Engineer: This site mixes greasy side chains with acidic loops and exposed backbone, so a binder must cover the former without stranding polar groups. The target is a bacterial bifunctional deaminase-reductase C-terminal domain-containing protein, and the binder is a 71-residue helical miniprotein.

Target: MQRKVKLFIAPSLDCYIARSDGSVDWLFTDGDYGYAKFYDSIDTVIMGRETYETVLKLEEHPYKDKKCYVFTRNPGEKYRNVEFVSDVVGVTESLVRSTEGKDIWLEGGGEINSILLDAGLIHEIIVSVHPIILGSGIPMFNNGIKQADMKLVDLVRYDNGLVQMHYQLLDALLI

Starting binder: MEELKKEIIKELKKMSNEELQKLSKELFKSGFKSEGAQAAAQLFRRARAEGDKEKMIKIAANIIIEIIKKQ

Modelled complex:
């Protein structure tokens, strides 16, 4: 079974993942919204350096039951469950080609999302759209990314106005 | 800073899960200046969904300490 790269992410309606100052006070924190089931479905997390540094401030051993790859231009030695890499495309291709393991969580941010989308290495997007227009902020995908066509495979509506959509990317690289 | 964190945890233990959730909105307004802040909110969301009040408190305390460090 081919492993799949899944982007599990929560944007505003106008596709920002944080305000310009980085704040996320607008995210609903009153429910799980499918996170626990998703987390159990993956064994590997790919994230940017800023995301890693943020979760380190909150937990001593983030995602300790998962293999983590942190994208950085200055890779260093492996630390616990974390490997620091500068070639996120090559690492992701190797993971997808593996015949063993569970799926791969692309945690973000926008730069790494954009790189992997353009490389055809995002297979699924699970997007929790919050009922807010931010007007500006940190984007879910950078400008200038390639067009990617998708198929809707599931949708969950919540009473608070959050809509979670599950898309398959039609042109994603298959091994 | 460990003594201050212990006092913060002591005060947070007095709060309900609903009060902690409401506090988190203020904390995510001030706490982190990066797209990594979404990961923090997801960790809090998971802790609340699991009924893990101790983890909610630890996350909130760590964010408060980060806010204090930036003053």
């Amino acid at each position: 079974m081919q492993r799949k790269v899944k982007l599990f992410i929560a944007p505003s309606l106008d596709c920002y993942i944080a305000r310009s100052d980085g704040s996320v006070d607008w995210l609903f924190t009153d429910g799980d919204y499918g996170y626990a089931k998703f987390y159990d479905s993956i064994d590997t997390v790919i994230m940017g350096r800023e995301t890693y540094e943020t979760v380190l401030k909150l937990e001593e051993h983030p995602y300790k039951d998962k293999k983590c790859y942190v994208f950085t231009r200055n890779p260093g030695e492996k630390y616990r469950n974390v490997e620091f890499v500068s070639d996120v495309v090559g690492v992701t291709e190797s993971l997808v080609r593996s015949t063993e393991g569970k799926d791969i969580w692309l945690e973000g941010g926008g730069e790494i999302n954009s790189i992997l989308l353009d490389a055809g290495l995002i297979h699924e997007i699970i997007v929790s759209v919050h009922p807010i227009i931010l007007g500006s902020g940190i984007p879910m995908f950078n400008n200038g990314i390639k067009q990617a066509d998708m198929k809707l495979v599931d949708l969950v509506r919540y009473d608070n106005g959050l809509v979670q959509m599950h898309y398959q990317l039609l042109d994603a690289l298959l091994i | 800073m460990e003594e201050l964190k212990k006092e913060i945890i002591k005060e947070l233990k007095k709060m309900s899960n609903e009060e902690l959730q409401k506090l988190s909105k203020e904390l995510f307004k001030s706490g982190f200046k990066s797209e990594g802040a979404q990961a923090a909110a997801q960790l809090f969301r998971r802790a609340r969904a699991e009924g893990d009040k101790e983890k909610m408190i630890k996350i909130a305390a760590n964010i408060i300490i980060e806010i204090i460090k930036k003053q």

Analyst: Every structure and outcome here comes from prediction, with no binding measured.

Engineer: What do K25D and F28R in binder helix 2 do, with L43I in helix 3?

Analyst: Predicted affinity falls. Binder Asp25 trades the lysine's hydrogen bond to the target's Asp25 backbone for one to target Thr29. Binder Arg28 bonds to target Val24 but lacks the phenyl ring's packing there, and binder Ile43 loses target Leu58.

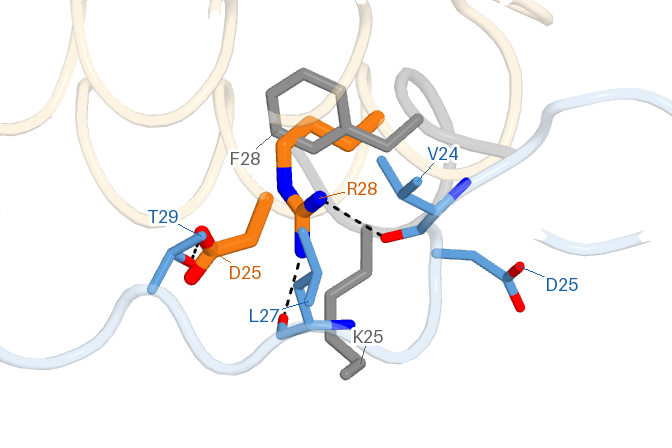
F28R and K25D beside target Val24, Asp25 and Thr29, with old side chains gray, new ones orange and target residues blue. Each close-up shows one of several predicted models, with close polar atoms joined by dashes; the description keeps to bonds found in a majority of the models.

Engineer: And A49P in helix 3 with I63E in helix 4?

Analyst: The pair is predicted to be severely damaging. The original residues rest on target Asp32 and Leu58 respectively, and the mutant cannot be placed reliably. Proline may disrupt the helix, while glutamate puts charge against a hydrophobic partner.

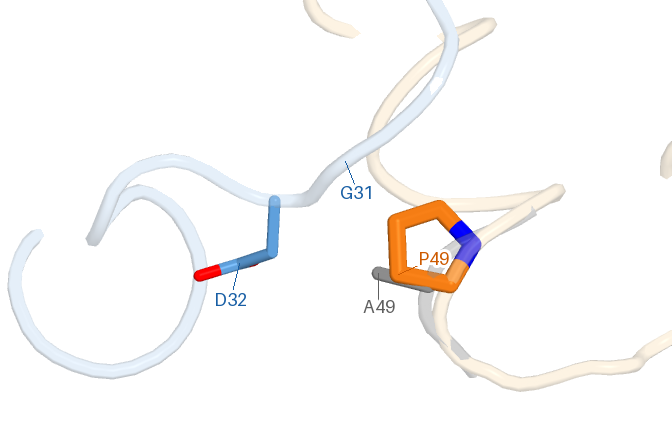
A49P near target Gly31 and Asp32.

Engineer: What about F28I, R48G and E66W, spread over helices 2 to 4?

Analyst: Predicted affinity falls. Isoleucine still touches target Val24, but the backbone hydrogen bond disappears. Glycine gives up target Asp30, and tryptophan lies against target Lys57 without the glutamate's salt bridge.

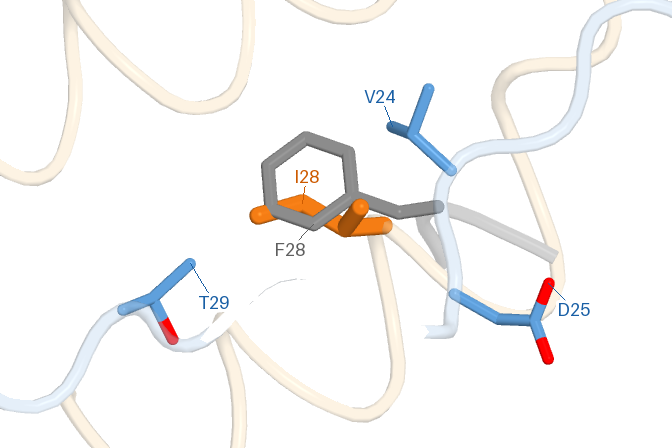
F28I with target Val24, Asp25 and Thr29.

Engineer: How does K33R, in the loop after helix 2, fare with N62D and E66R in helix 4?

Analyst: Predicted affinity falls sharply, and no dependable binding geometry emerges. Originally, binder Lys33 touches target Asp21, binder Asn62 bonds to the target's Leu58 backbone, and binder Glu66 pairs with target Lys57. Arginine could repel that lysine.

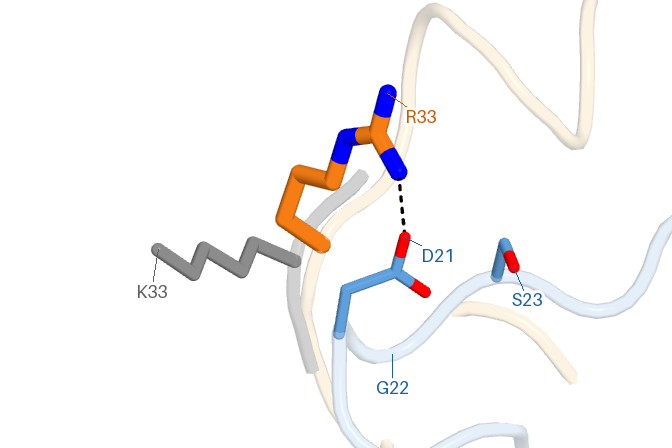
K33R near target Asp21, Gly22 and Ser23.

Engineer: Suppose only the loop changes, with F32L and K33Y.

Analyst: That is predicted to be tolerated, with no clear gain, so the starting design remains the incumbent. Binder Phe32 covers target Thr54, Lys57 and Leu58, whereas leucine only grazes target Asp21. The tyrosine picks up target Thr54, perhaps compensating.

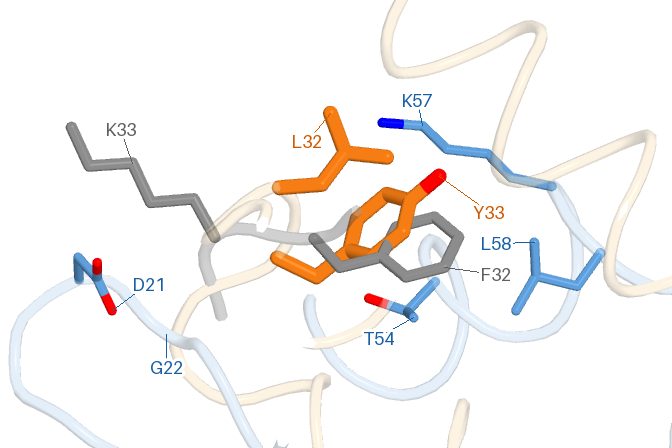
F32L and K33Y among target Asp21, Thr54, Lys57 and Leu58.

Engineer: What happens with K25D, E66Y and, in helix 3, A41E?

Analyst: The mutant is predicted to be damaging. Both new acids lie against target Thr29, and binder Phe28 loses its hold on target Val24. Tyrosine forfeits the salt bridge to target Lys57. Extra negative charge may suit the target's acidic loop poorly.

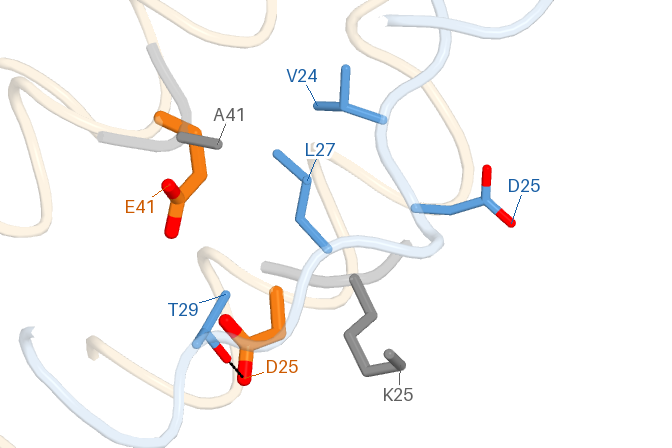
A41E and K25D beside target Val24, Asp25, Leu27 and Thr29.

Engineer: And Q21R in helix 2, K33S in the loop and A37G in helix 3?

Analyst: Predicted affinity rises, making this the incumbent. Binder Arg21 lies along target Thr29 and Asp30, plausibly complementing the acid. Binder Ser33 hydrogen-bonds to target Thr54, where lysine touched target Asp21, and binder Ser34 switches its bond to target Glu50. Glycine eases away from target Val24. No substitution can take sole credit.

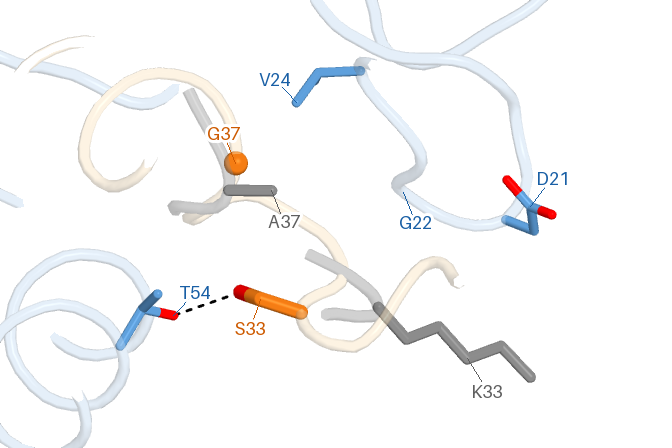
K33S and A37G with target Asp21, Val24 and Thr54.

Engineer: From there, what do G36R and Q42I in helix 3 do with N62S?

Analyst: They are predicted to be very damaging, leaving no trustworthy complex. Binder Gly36 skims target Thr51 and Thr54, where arginine may not fit. The other substitutions replace residues that contact target Tyr35, Lys57 and Leu58.

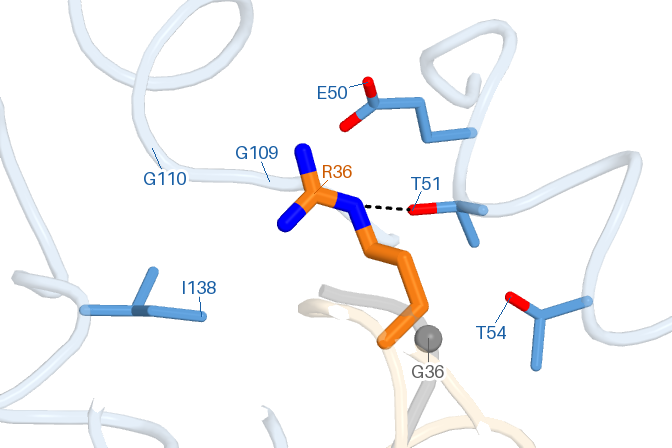
G36R among target Glu50, Thr51, Thr54 and Ile138.

Engineer: How about K25Q, with R45I and R48Q in helix 3?

Analyst: These are predicted to be advantageous, and all are carried forward. Binder Gln25 keeps the lysine's bonds to the backbone of target Asp25 and Leu27, adding one to target Thr29. Binder Ile45 exchanges a bond to the target's Phe28 backbone for packing against its Thr29 and Asp32. Binder Gln48 bonds to the target backbone at Thr29 instead of Asp30. Amides both donate and accept hydrogen bonds, which may suit this loop.

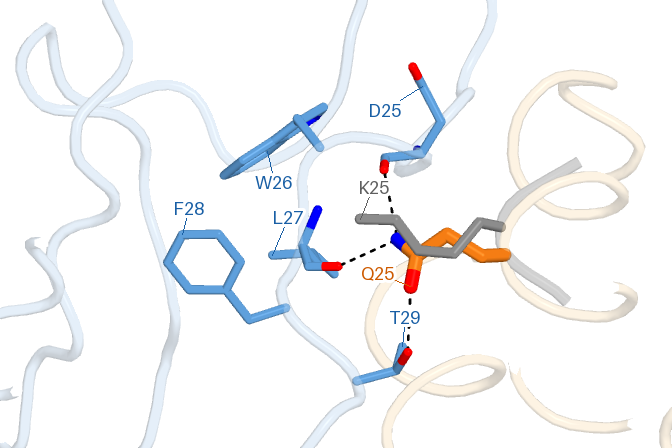
K25Q alongside target Asp25, Leu27 and Thr29.

Engineer: What of A39F and L43N in helix 3, with K55A in helix 4?

Analyst: Predicted affinity falls steeply. Binder Phe39 reaches target Ile9, Trp105 and Glu107, where alanine makes little contact. Binder Asn43 gains hydrogen bonds but leaves target Val55, and binder Ala55 loses the salt bridge to target Glu59. Binder Arg21 also disengages, suggesting that the new contacts come with a shifted fit.

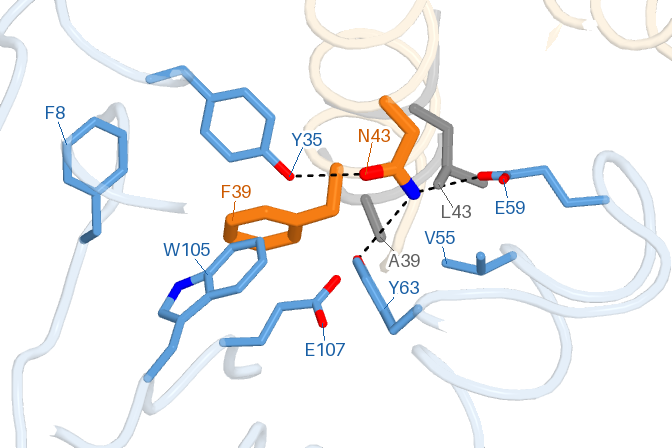
L43N and A39F among target Val55, Glu59, Tyr63, Trp105 and Glu107.

Engineer: And L43N with A49E and the loop substitution S34F?

Analyst: This is predicted to be strongly damaging. Binder Phe34 abandons the serine's bonds to target Glu50 and settles on target Thr54 and Leu58. Asparagine hardly reaches the leucine's partners, target Val55 and Tyr63, while the new glutamate approaches the like-charged target Asp32.

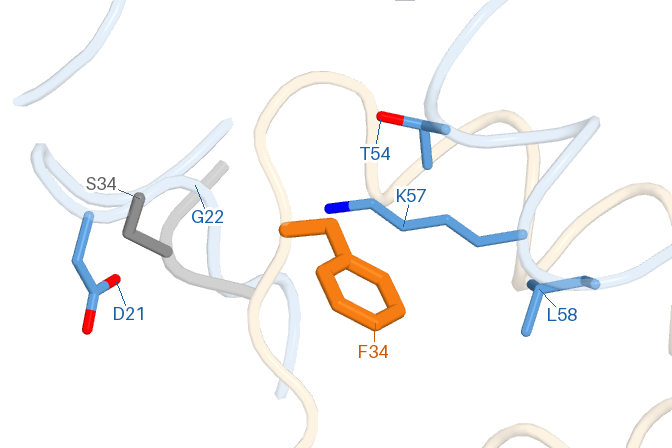
S34F near target Asp21, Thr54 and Leu58, with the old binder superimposed on the new pose.

Engineer: What follows from E35G in the loop, plus A39F and A41L?

Analyst: A large fall in predicted affinity. Glycine loses target Glu50. The enlarged side chains gain packing, phenylalanine on target Ile9, Thr51 and Glu107 and leucine on target Leu27 and Thr29, but binder Arg21 and Gln25 lose contacts. Added bulk may unseat helix 2.

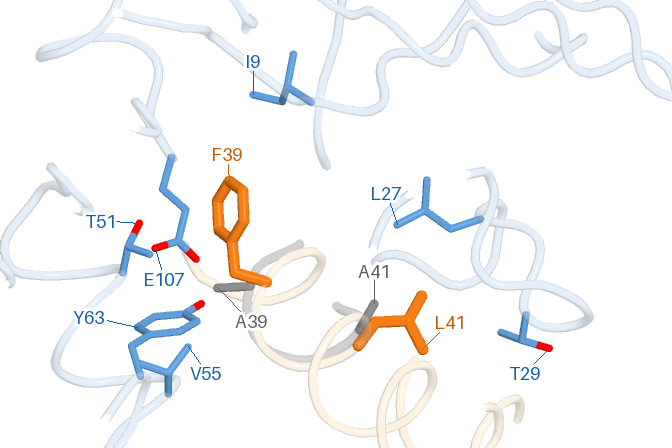
A39F and A41L with target Ile9, Leu27, Thr29 and Glu107.

Engineer: How do F28P, I45T and R46K fare in helices 2 and 3?

Analyst: Predicted affinity falls greatly. Proline, which has no backbone NH, loses the bond and most packing with target Val24. Threonine lets go of target Thr29. Lysine still lies on target Tyr35 and Tyr39, but lacks the arginine's hydrogen bond to the latter and salt bridge to target Asp65.

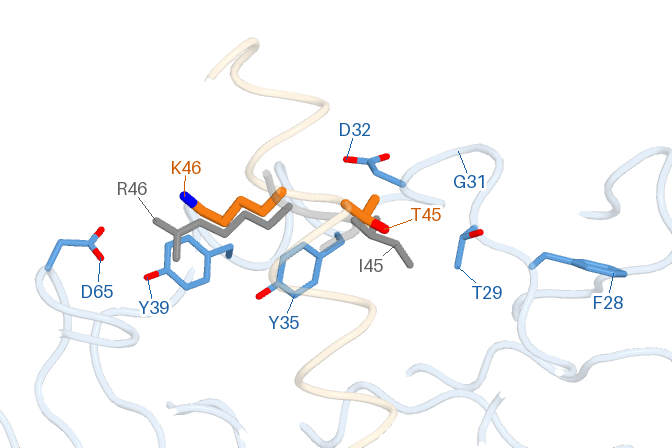
R46K and I45T beside target Thr29, Asp32, Tyr35, Tyr39 and Asp65.

Engineer: And F28M and E35G with Q38A in helix 3?

Analyst: The combination is predicted to be highly damaging. Methionine preserves the contacts with target Val24 but not those with target Asp25 and Thr29, and glycine only brushes target Glu50. Alanine cannot reproduce binder Gln38's bonds to the backbone of target Ala10 and Ile17, possibly leaving those groups unsatisfied.

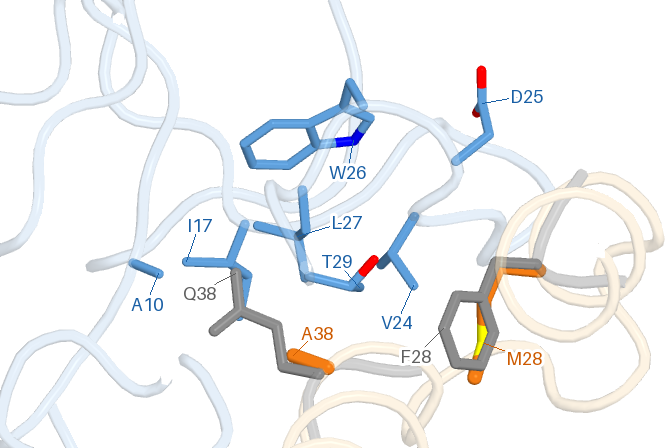
Q38A and F28M with target Ala10, Ile17, Val24 and Leu27.

Engineer: What about S24M in helix 2 and Q42Y in helix 3?

Analyst: Predicted affinity rises, and this mutant becomes the incumbent. Binder Tyr42 retains target Tyr35 and Trp105 and adds target Phe8, joining an aromatic cluster. Neither serine nor methionine at binder position 24 makes steady contact, so tyrosine is the likelier contributor, though its effect is not isolated.

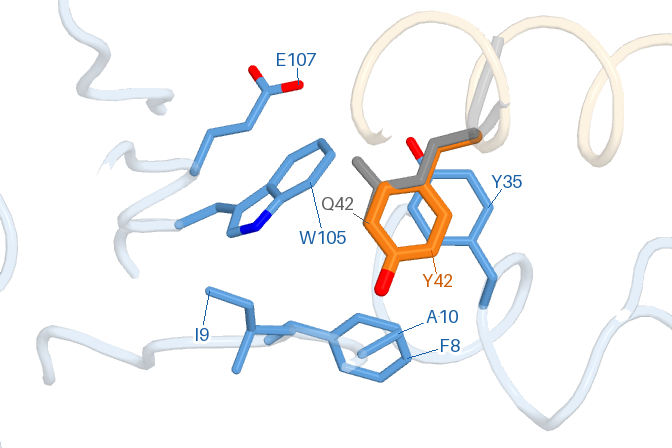
Q42Y among target Phe8, Tyr35 and Trp105.

Engineer: What does K29L in helix 2 do with G37L?

Analyst: Together they are predicted to be damaging. Binder Leu29 keeps target Asp25 and gains a backbone bond to target Ser23, while binder Leu37 presses on target Val24, which glycine only grazes. These contacts do not explain the decline.

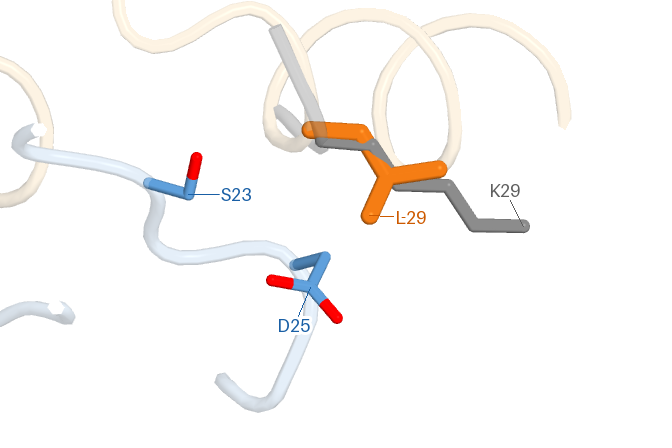
K29L near target Ser23 and Asp25.

Engineer: And the reversion R21Q with E35G?

Analyst: Predicted affinity falls. Glutamine still engages target Thr29 and Asp30, but without a positive charge. Glycine replaces the glutamate's packing on target Glu50 with a backbone bond. Lost charge complementarity or a looser loop may outweigh the relief of separating two acids.

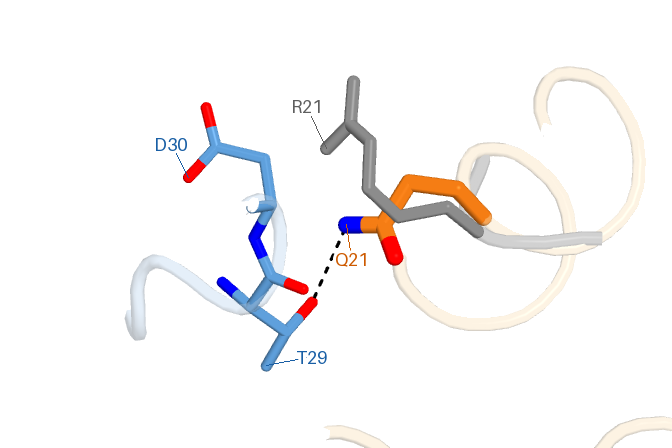
R21Q beside target Thr29 and Asp30.

Engineer: How does a mutant with A39D, K55I and E66D compare?

Analyst: Its predicted affinity falls a long way. Binder Asp39 sits against target Glu107, probably repelling it, and isoleucine loses the salt bridge to target Glu59. Binder Asp66 keeps the bridge to target Lys57, but binder Tyr42 slips off target Trp105.

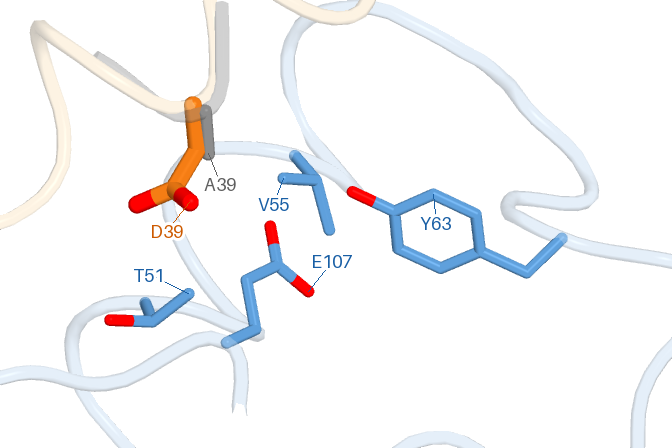
A39D among target Thr51, Val55, Tyr63 and Glu107.

Engineer: Which design comes out best overall?

Analyst: The one carrying Q21R, S24M, K25Q, K33S, A37G, Q42Y, R45I and R48Q. Its predicted affinity is far above the starting binder's, and its interface is modelled with confidence.

Final binder: MEELKKEIIKELKKMSNEELRKLMQELFKSGFSSEGGQAAAYLFIRAQAEGDKEKMIKIAANIIIEIIKKQ

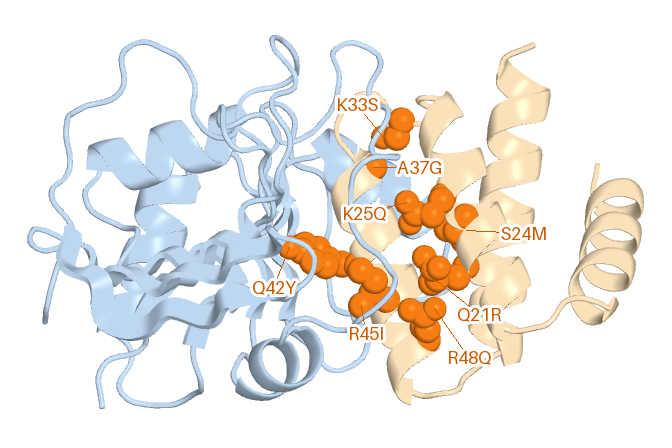
The final complex, with the target pale blue, the binder pale orange and side chains that differ from the start as orange spheres.

Engineer: So what does this target want from a binder?

Analyst: The substitutions come in groups, so preferences at single positions are inferences. Along the target loop from Val24 to Asp30, the predictions favor binder Arg21 for charge, Gln25 and Gln48 for hydrogen bonds, and Phe28 and Ile45 for packing. In the binder's own loop they favor small hydroxyl side chains, Ser33 and Ser34, facing target Thr54 and Glu50.

In helix 3 they favor binder Gln38 bonding to target backbone, an aromatic ring at 42, leucine at 43 against target Val55, and arginine at 46 across the target's tyrosines. In helix 4, binder Asn62 and Ile63 hold target Leu58, while binder Lys55 and Glu66 pair with target Glu59 and Lys57.

The predictions disfavor mutants with prolines in the contacting helices, larger residues at binder positions 36, 37, 39 and 41, glycine at 35, new acids beside target acids, or loss of helix 4's salt bridges.